Target, an ASCH domain-containing protein from Caldilineaceae (possibly a single domain of it): MRIVNRRTVIAKHGHADEAVKLLKGGEIVSRVYRSHYGTFDAVALEVEFESVEAMERGWAEWGATAEAEQFMKRWVEITEPGGTNEVWILE

Starting binder, a 125-residue nanobody (VHH): QVQLVESGGGSVQAGGSLRLSCAASGSTDSIYAMGWFRQAPGKEREGVAALRVDYGSTYYADSVKGRFTVSLDNAKNTVYLQMNSLKPEDTALYYCAAETKPNMYLLRPKYYDYWGQGTQVTVSA

Predicted complex (target, then binder):
């Protein structure tokens, strides 16, 4: 069952451009969005997976990398806590 | 099933260029990504360049950025690797590969389901 995992956060004031840059960096195959009208400073990442199991395995593998550790150090500095983590079924 | 046929390998002096081609046939509508990998003697197979088929996003190993370009001709189901400014370190057997499942990474060999036979690229000093 193919899915899209969409993760949305609010960048801290003045940091939306950097948040987009961080999300677009690295090897992860994704789509990155920034709000144009709507919630101010919202940015989103979408990643496709063949299943929820593949998604869980993929993020676990990413979370164990040095690249993820470096990403998270800056990410927490430039984004608000919280956000949304969604899974959508591709029909 | 997907079949991949590479061509365009050969010998060239350092600083030269080569263009590799990979024609895909069979169940090509199921292809998510196509990529180029290489393996030098005694080394593991490594990702070189890859692209998403549906919107053409490209990904490159750091060692080839600015020198290599991957592109797709959708009408022919053919992916190309333009290799410029070749170095002796680029000498390897080059493989075309296709991925039929969405995965987080395009330059990791373990995510690719279908592989070509390989084409040799030799770069002399």
């Amino acid at each position: 069952m193919r899915i899209v995992n969409r993760r949305t956060v609010i960048a801290k004031h003045g940091h939306a451009d950097e948040a987009v840059k961080l999300l677009k960096g690295g090897e992860i195959v994704s789509r990155v969005y920034r709000s144009h009208y709507g919630t101010f400073d919202a940015v989103a990442l979408e990643v496709e997976f063949e299943s929820v199991e593949a998604m869980e395995r993929g993020w676990a593998e990413w979370g164990a990398t040095a690249e993820a550790e470096q990403f998270m150090k800056r990410w927490v500095e430039i984004t608000e806590p919280g956000g949304t983590n969604e899974v959508w079924i591709l029909e | 099933q997907v079949q991949l046929v590479e061509s365009g390998g050969g010998s060239v002096q350092a600083g030269g260029s080569l263009r590799l081609s990979c024609a895909a046939s069979g169940s090509t509508d199921s292809i998510y990504a196509m990529g180029w990998f290489r393996q030098a003697p005694g080394k593991e197979r490594e990702g070189v360049a890859a692209l998403r088929v549906d919107y053409g996003s490209t990904y490159y190993a750091d060692s080839v950025k600015g020198r290599f370009t991957v592109s797709l001709d959708n009408a022919k189901n053919t992916v190309y690797l333009q290799m410029n400014s070749l170095k002796p370190e680029d000498t390897a057997l080059y493989y075309c590969a296709a991925e039929t499942k969405p995965n987080m990474y395009l330059l990791r060999p373990k995510y690719y389901d279908y592989w070509g036979q390989g084409t040799q690229v030799t770069v002399s000093a």

The site on the target comprised loop residues R2, G26 to S30, E50 and T65, strand residues R31 and V47 to F49, and helical residues G58, W59, E61 and W62. Residues are numbered sequentially along each chain, not by an antibody scheme. Binding was never measured; all structures and outcomes were computational predictions.

Each variant was built on and compared with the best design so far, the current lead. Initially this was the starting nanobody, which could not be placed reliably on the target.

## Variant 1: Y59L and M104Y

Combining Y59L in CDR2 with M104Y in CDR3 had a negative predicted effect. One substitution removed an aromatic ring and the other added one. Neither design had a dependable binding mode, so contacts could not explain the result, and the pair was dropped.

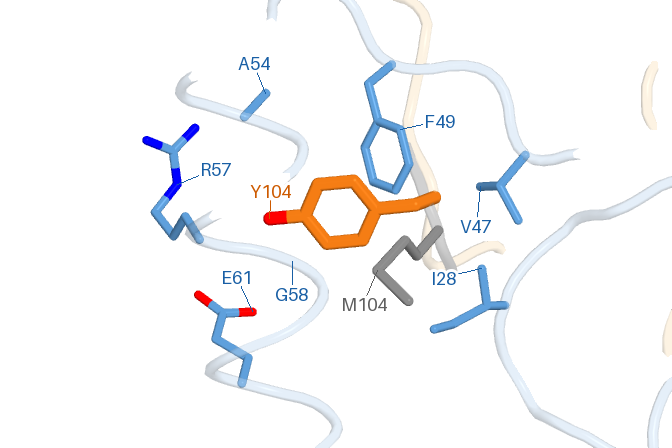
M104Y near target I28, V47, F49 and G58, with the old side chain in gray, the new one in orange and target residues in blue. Throughout, dashed lines are the polar contacts of just the one model drawn; only those that persist from model to model count as bonds in the text.

## Variant 2: P102N and Y105L

The CDR3 double substitution P102N and Y105L came out behind in the prediction. Losing proline may have loosened the loop, but its effect could not be separated from losing the tyrosine. The pose remained uncertain, and neither substitution was kept.

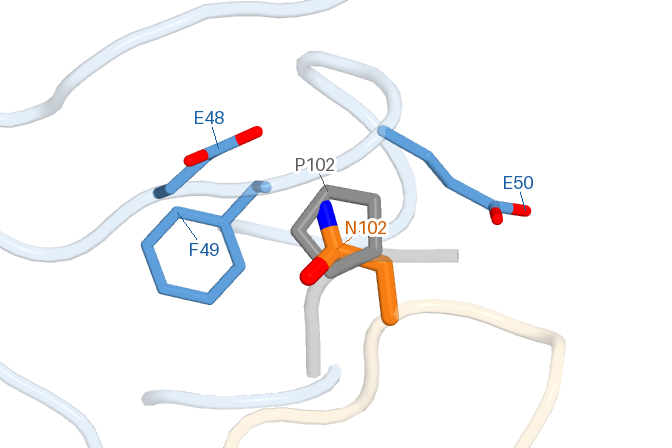
P102N with target E48, F49 and E50.

## Variant 3: M104D

With M104D alone, the nanobody was predicted to bind worse. A flexible, nonpolar CDR3 side chain became a short, charged one that is costly to bury. With no reliable pose before or after, that explanation remained tentative, and methionine stayed.

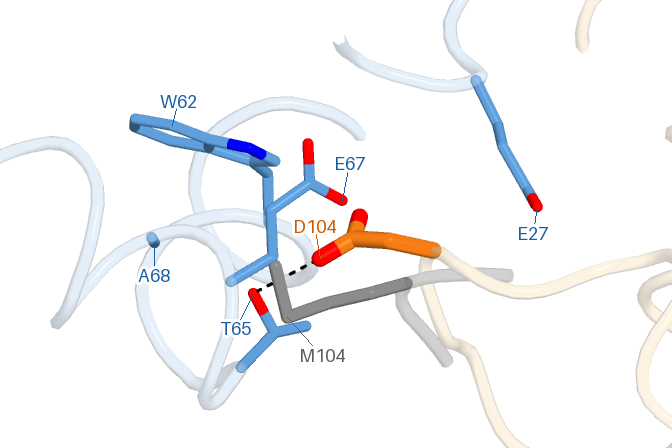
M104D near target E27, W62, T65 and E67, with the old binder laid onto the new pose.

## Variant 4: Y55E

Y55E in CDR2 left the prediction essentially unchanged. Exchanging the aromatic ring for a carboxylate did not settle the nanobody on the target, and the starting design remained the current lead.

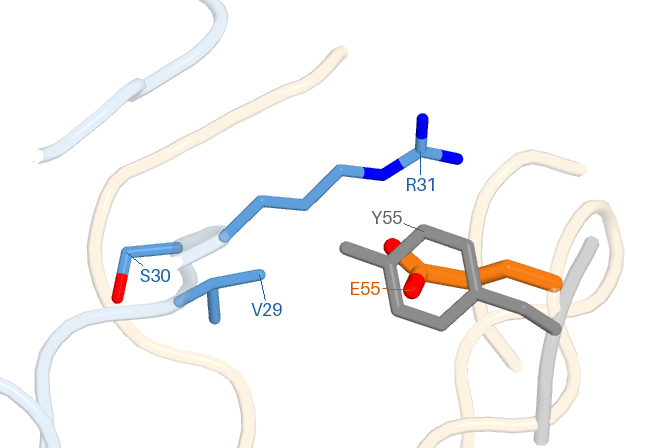
Y55E with target V29, S30 and R31.

## Variant 5: Y105R and L106W

Together, Y105R and L106W in CDR3 were computed to be favorable. A defined binding mode emerged, in which binder R105 formed a salt bridge with target E27. Binder W106 lay against target E27 and V29, and its backbone hydrogen-bonded to that of E27.

Arginine complemented the acidic loop residue, while the broad indole ring offered nonpolar surface to cover the loop. Either or both could have driven the gain. The double variant became the current lead.

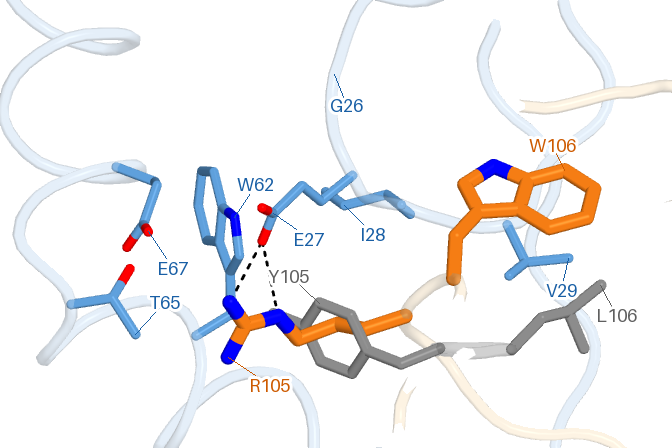
Y105R and L106W with target G26 to V29, W62, T65 and E67.

## Variant 6: P109A

The predicted effect of P109A in CDR3 was neutral. Neither proline nor alanine made lasting contact with the target. A like-charge approach between binder D54 and target E48 disappeared without evident benefit, and P109 was retained.

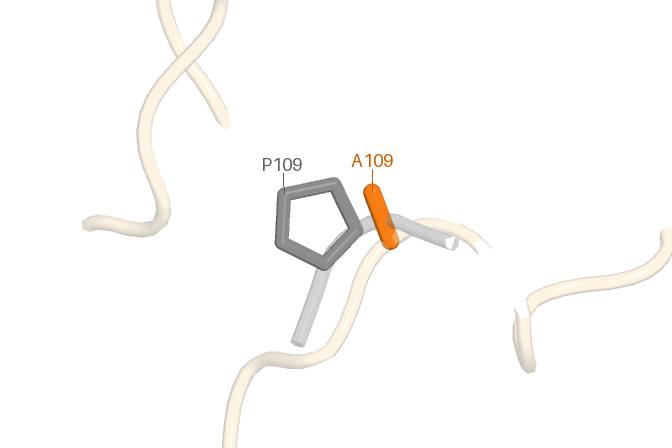
P109A, with no target residue close enough to be drawn.

## Variant 7: S57W and W106Q

Pairing S57W in CDR2 with W106Q in CDR3 was computed to be unfavorable. In the current lead, binder S57 only grazed target S30, while W106 covered E27 and V29. The variant no longer docked reliably and was discarded. Glutamine probably replaced the indole's nonpolar surface poorly, although a bulky tryptophan at 57 could also have crowded the interface.

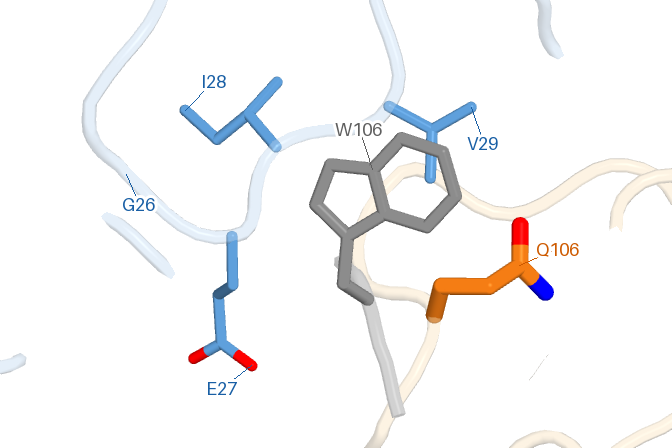
W106Q with target G26, E27, I28 and V29.

## Variant 8: Y59D

Y59D in CDR2 came out far behind in the prediction. Binder Y59 had rested against target E27, and with aspartate the pose became uncertain. The substitution removed the ring and introduced negative charge near a glutamate, so lost packing and repulsion were both plausible causes. Tyrosine was kept.

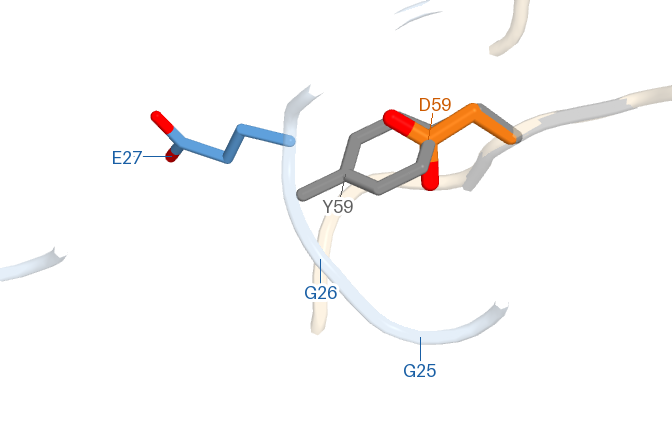
Y59D near target G25, G26 and E27, with the variant laid onto the earlier design's pose.

## Variant 9: L107F

L107F in CDR3 made little difference to predicted binding. Neither side chain engaged the target consistently. The neighboring binder residue R108 gained a salt bridge with target E61, but this brought no clear advantage, and the current lead stood.

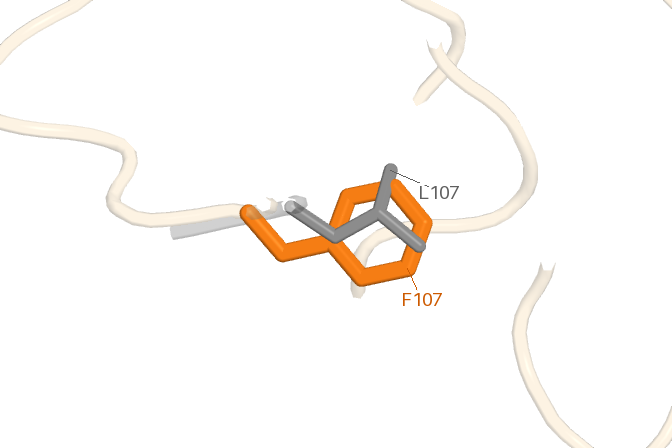
L107F, with no target residue near enough to be shown.

## Variant 10: Y55R

The Y55R variant finished about level with the current lead in the prediction. Like tyrosine, arginine at this CDR2 position lay against target R31, though it brought like charges together. Elsewhere, binder K110 gained a salt bridge with target E61, while target E48 lost both its salt bridge with binder R52 and its like-charge approach to D54. These shifts may have offset one another or may each have mattered little. Y55R was not adopted.

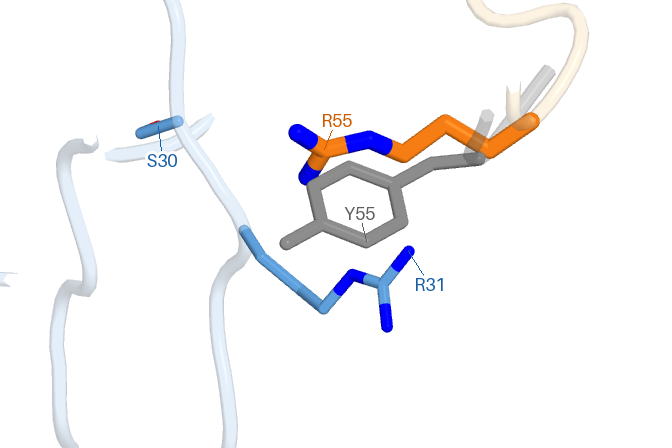
Y55R with target S30 and R31.

## Variant 11: R52Y and W106L

R52Y in CDR2, together with W106L in CDR3, was predicted to bind worse. Binder R52 had formed a salt bridge with target E48, and W106 had lain over E27 and V29. Tyrosine lacked the charge and leucine offered less surface, and the variant had no well-defined pose. The loss could not be assigned to either substitution, and both were rejected.

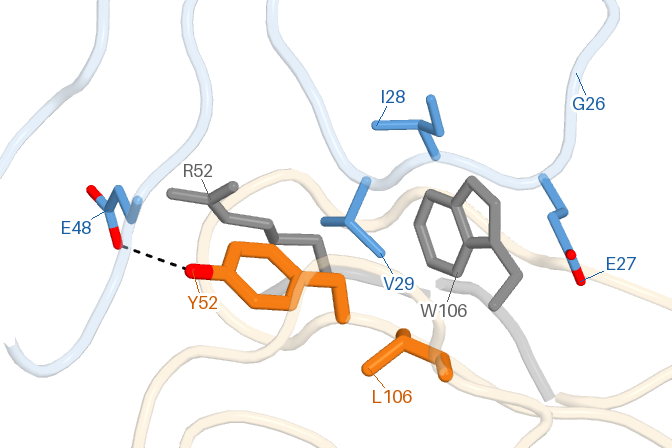
W106L and R52Y with target G26 to V29 and E48.

## Variant 12: K110S

K110S in CDR3 had a positive predicted effect. Neither the long, charged lysine nor the small, polar serine held a persistent contact with the target, so the contacts did not explain the gain. An indirect influence on loop conformation was possible. K110S joined Y105R and L106W in the current lead.

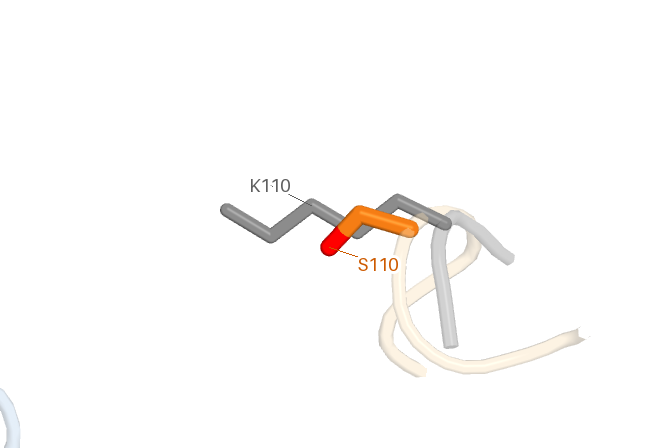
K110S, with no target residue within drawing range.

## Variant 13: M104L

The conservative CDR3 substitution M104L came out behind in the prediction. Binder M104 nestled among target I28, F49, G58, W59 and W62, with a hydrogen bond between its backbone and that of V29. Leucine preserved most of this arrangement but lost W62 and touched V47 instead.

The longer, unbranched methionine probably fitted this nonpolar pocket better, and its sulfur would suit the aromatic lining. Such a preference was also consistent with the earlier setbacks involving aspartate and tyrosine, though those had uncertain poses and tyrosine was not tested alone. M104 was retained.

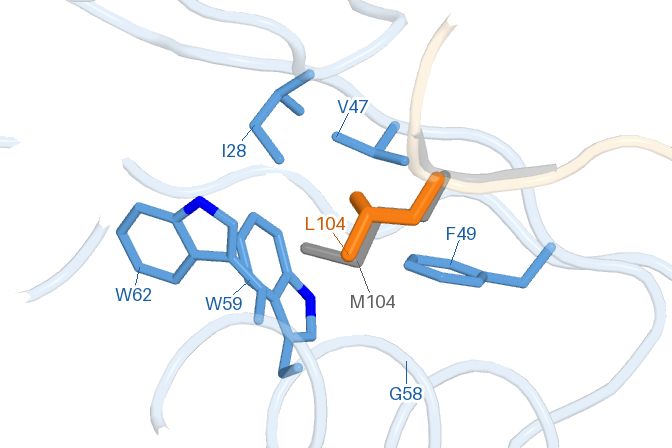
M104L among target I28, V47, F49, G58, W59 and W62.

## Variant 14: R52F and W106V

For R52F in CDR2 combined with W106V in CDR3, the predicted effect was strongly negative. No reliable binding mode remained, and the pair was discarded. Phenylalanine could not reproduce the salt bridge with target E48, and valine was probably too small to cover E27 and V29. Every replacement of W106 had now fared worse, which suggested a need for the large ring, but each had come with a second substitution.

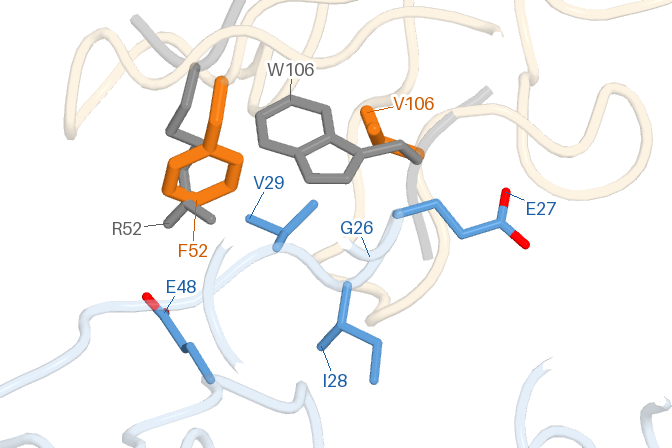
W106V and R52F with target G26 to V29 and E48.

## Variant 15: K101N

K101N in CDR3 was computed to be highly unfavorable. Binder K101 had only brushed target E50, yet the asparagine variant could not be placed with confidence. So light a contact did not account for the size of the loss. Lysine may have supplied longer-range attraction to this acidic region or supported the shape of CDR3, and it was kept.

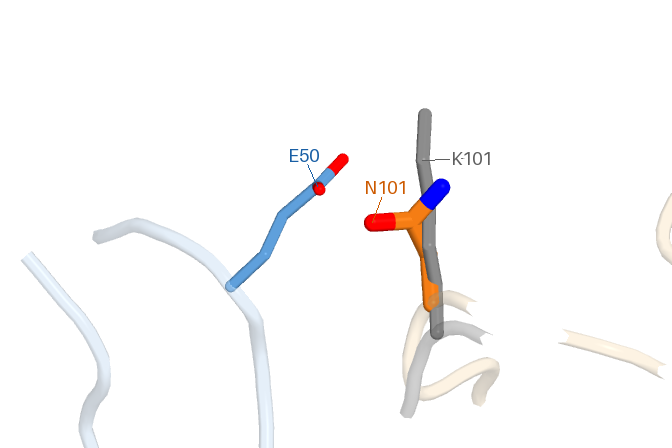
K101N with target E50.

## Variant 16: Y55L

Predicted binding held roughly steady with Y55L in CDR2. Leucine leaned on target R31 as tyrosine had, suggesting that this contact did not require a ring. The salt bridge between binder R52 and target E48 again vanished without a clear penalty. The current lead was unchanged.

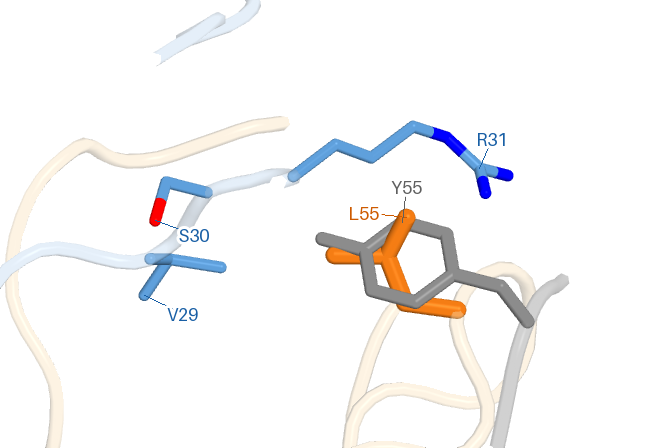
Y55L with target V29, S30 and R31.

## Variant 17: N103I

With N103I in CDR3, the nanobody was predicted to bind much better. Asparagine had made only glancing contact with target V29, whereas isoleucine packed against it, pairing two branched, nonpolar side chains.

The surrounding interface also shifted. Binder Y59 moved from target E27 to V29 and hydrogen-bonded to the backbone of S30. Binder P102 gained contact with target R2, while binder Y32 lost its hydrogen bond to R2, and the like-charge approach of binder D54 to target E48 disappeared. Better burial of V29 and these adjustments probably both contributed. N103I was carried forward.

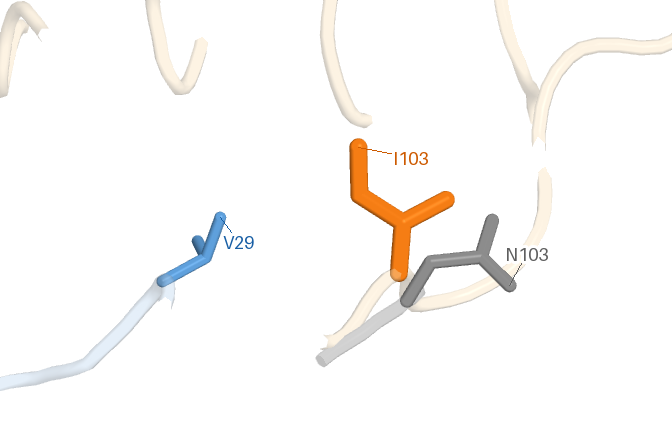
N103I with target V29.

## Final design

Variant 17 was the best design overall, carrying N103I, Y105R, L106W and K110S. It came out far ahead of the starting nanobody in the prediction, with a confidently modelled interface.

Final sequence: QVQLVESGGGSVQAGGSLRLSCAASGSTDSIYAMGWFRQAPGKEREGVAALRVDYGSTYYADSVKGRFTVSLDNAKNTVYLQMNSLKPEDTALYYCAAETKPIMRWLRPSYYDYWGQGTQVTVSA

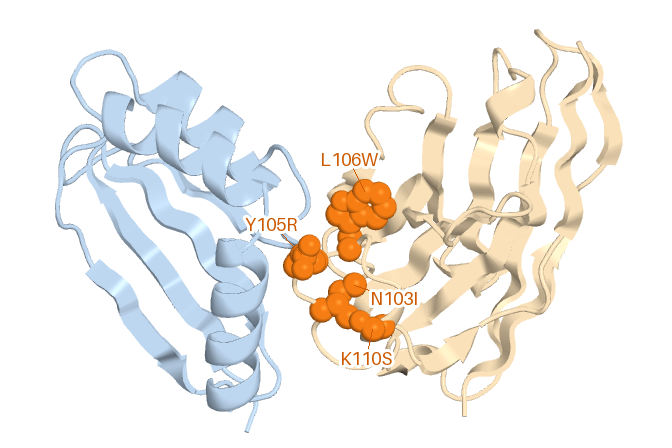
The final complex, with the target in pale blue, the binder in pale orange and side chains that differ from the start as orange spheres.

## What the predictions favored

The predictions favored a CDR3 laid along target E27 to V29, with backbone hydrogen bonds from binder M104 to V29 and from W106 to E27. Methionine was preferred at 104, reaching into the pocket of target I28, F49, G58, W59 and W62. A nonpolar isoleucine at 103 covered target V29 together with binder Y59 and R52. Arginine at 105 and tryptophan at 106, supported as a pair, engaged target E27, which binder L107 also touched. At the start of this stretch, binder T100 made a backbone hydrogen bond to target R2, and P102 lay against R2 and E48 to E50.

Lysine at 101 and serine at 110 were favored for reasons the contacts left unclear. Position 55 tolerated tyrosine, leucine or arginine against target R31, and the substitutions tried at 107 and 109 were neutral. Added salt bridges to target E61 brought no net predicted gain, and the one between binder R52 and target E48 appeared dispensable in some variants.

The predictions argued against aspartate at 59 or 104, leucine at 104 and asparagine at 101. Less conclusively, they also disfavored smaller side chains at 106, at least when accompanied by an aromatic residue at 52 or 57.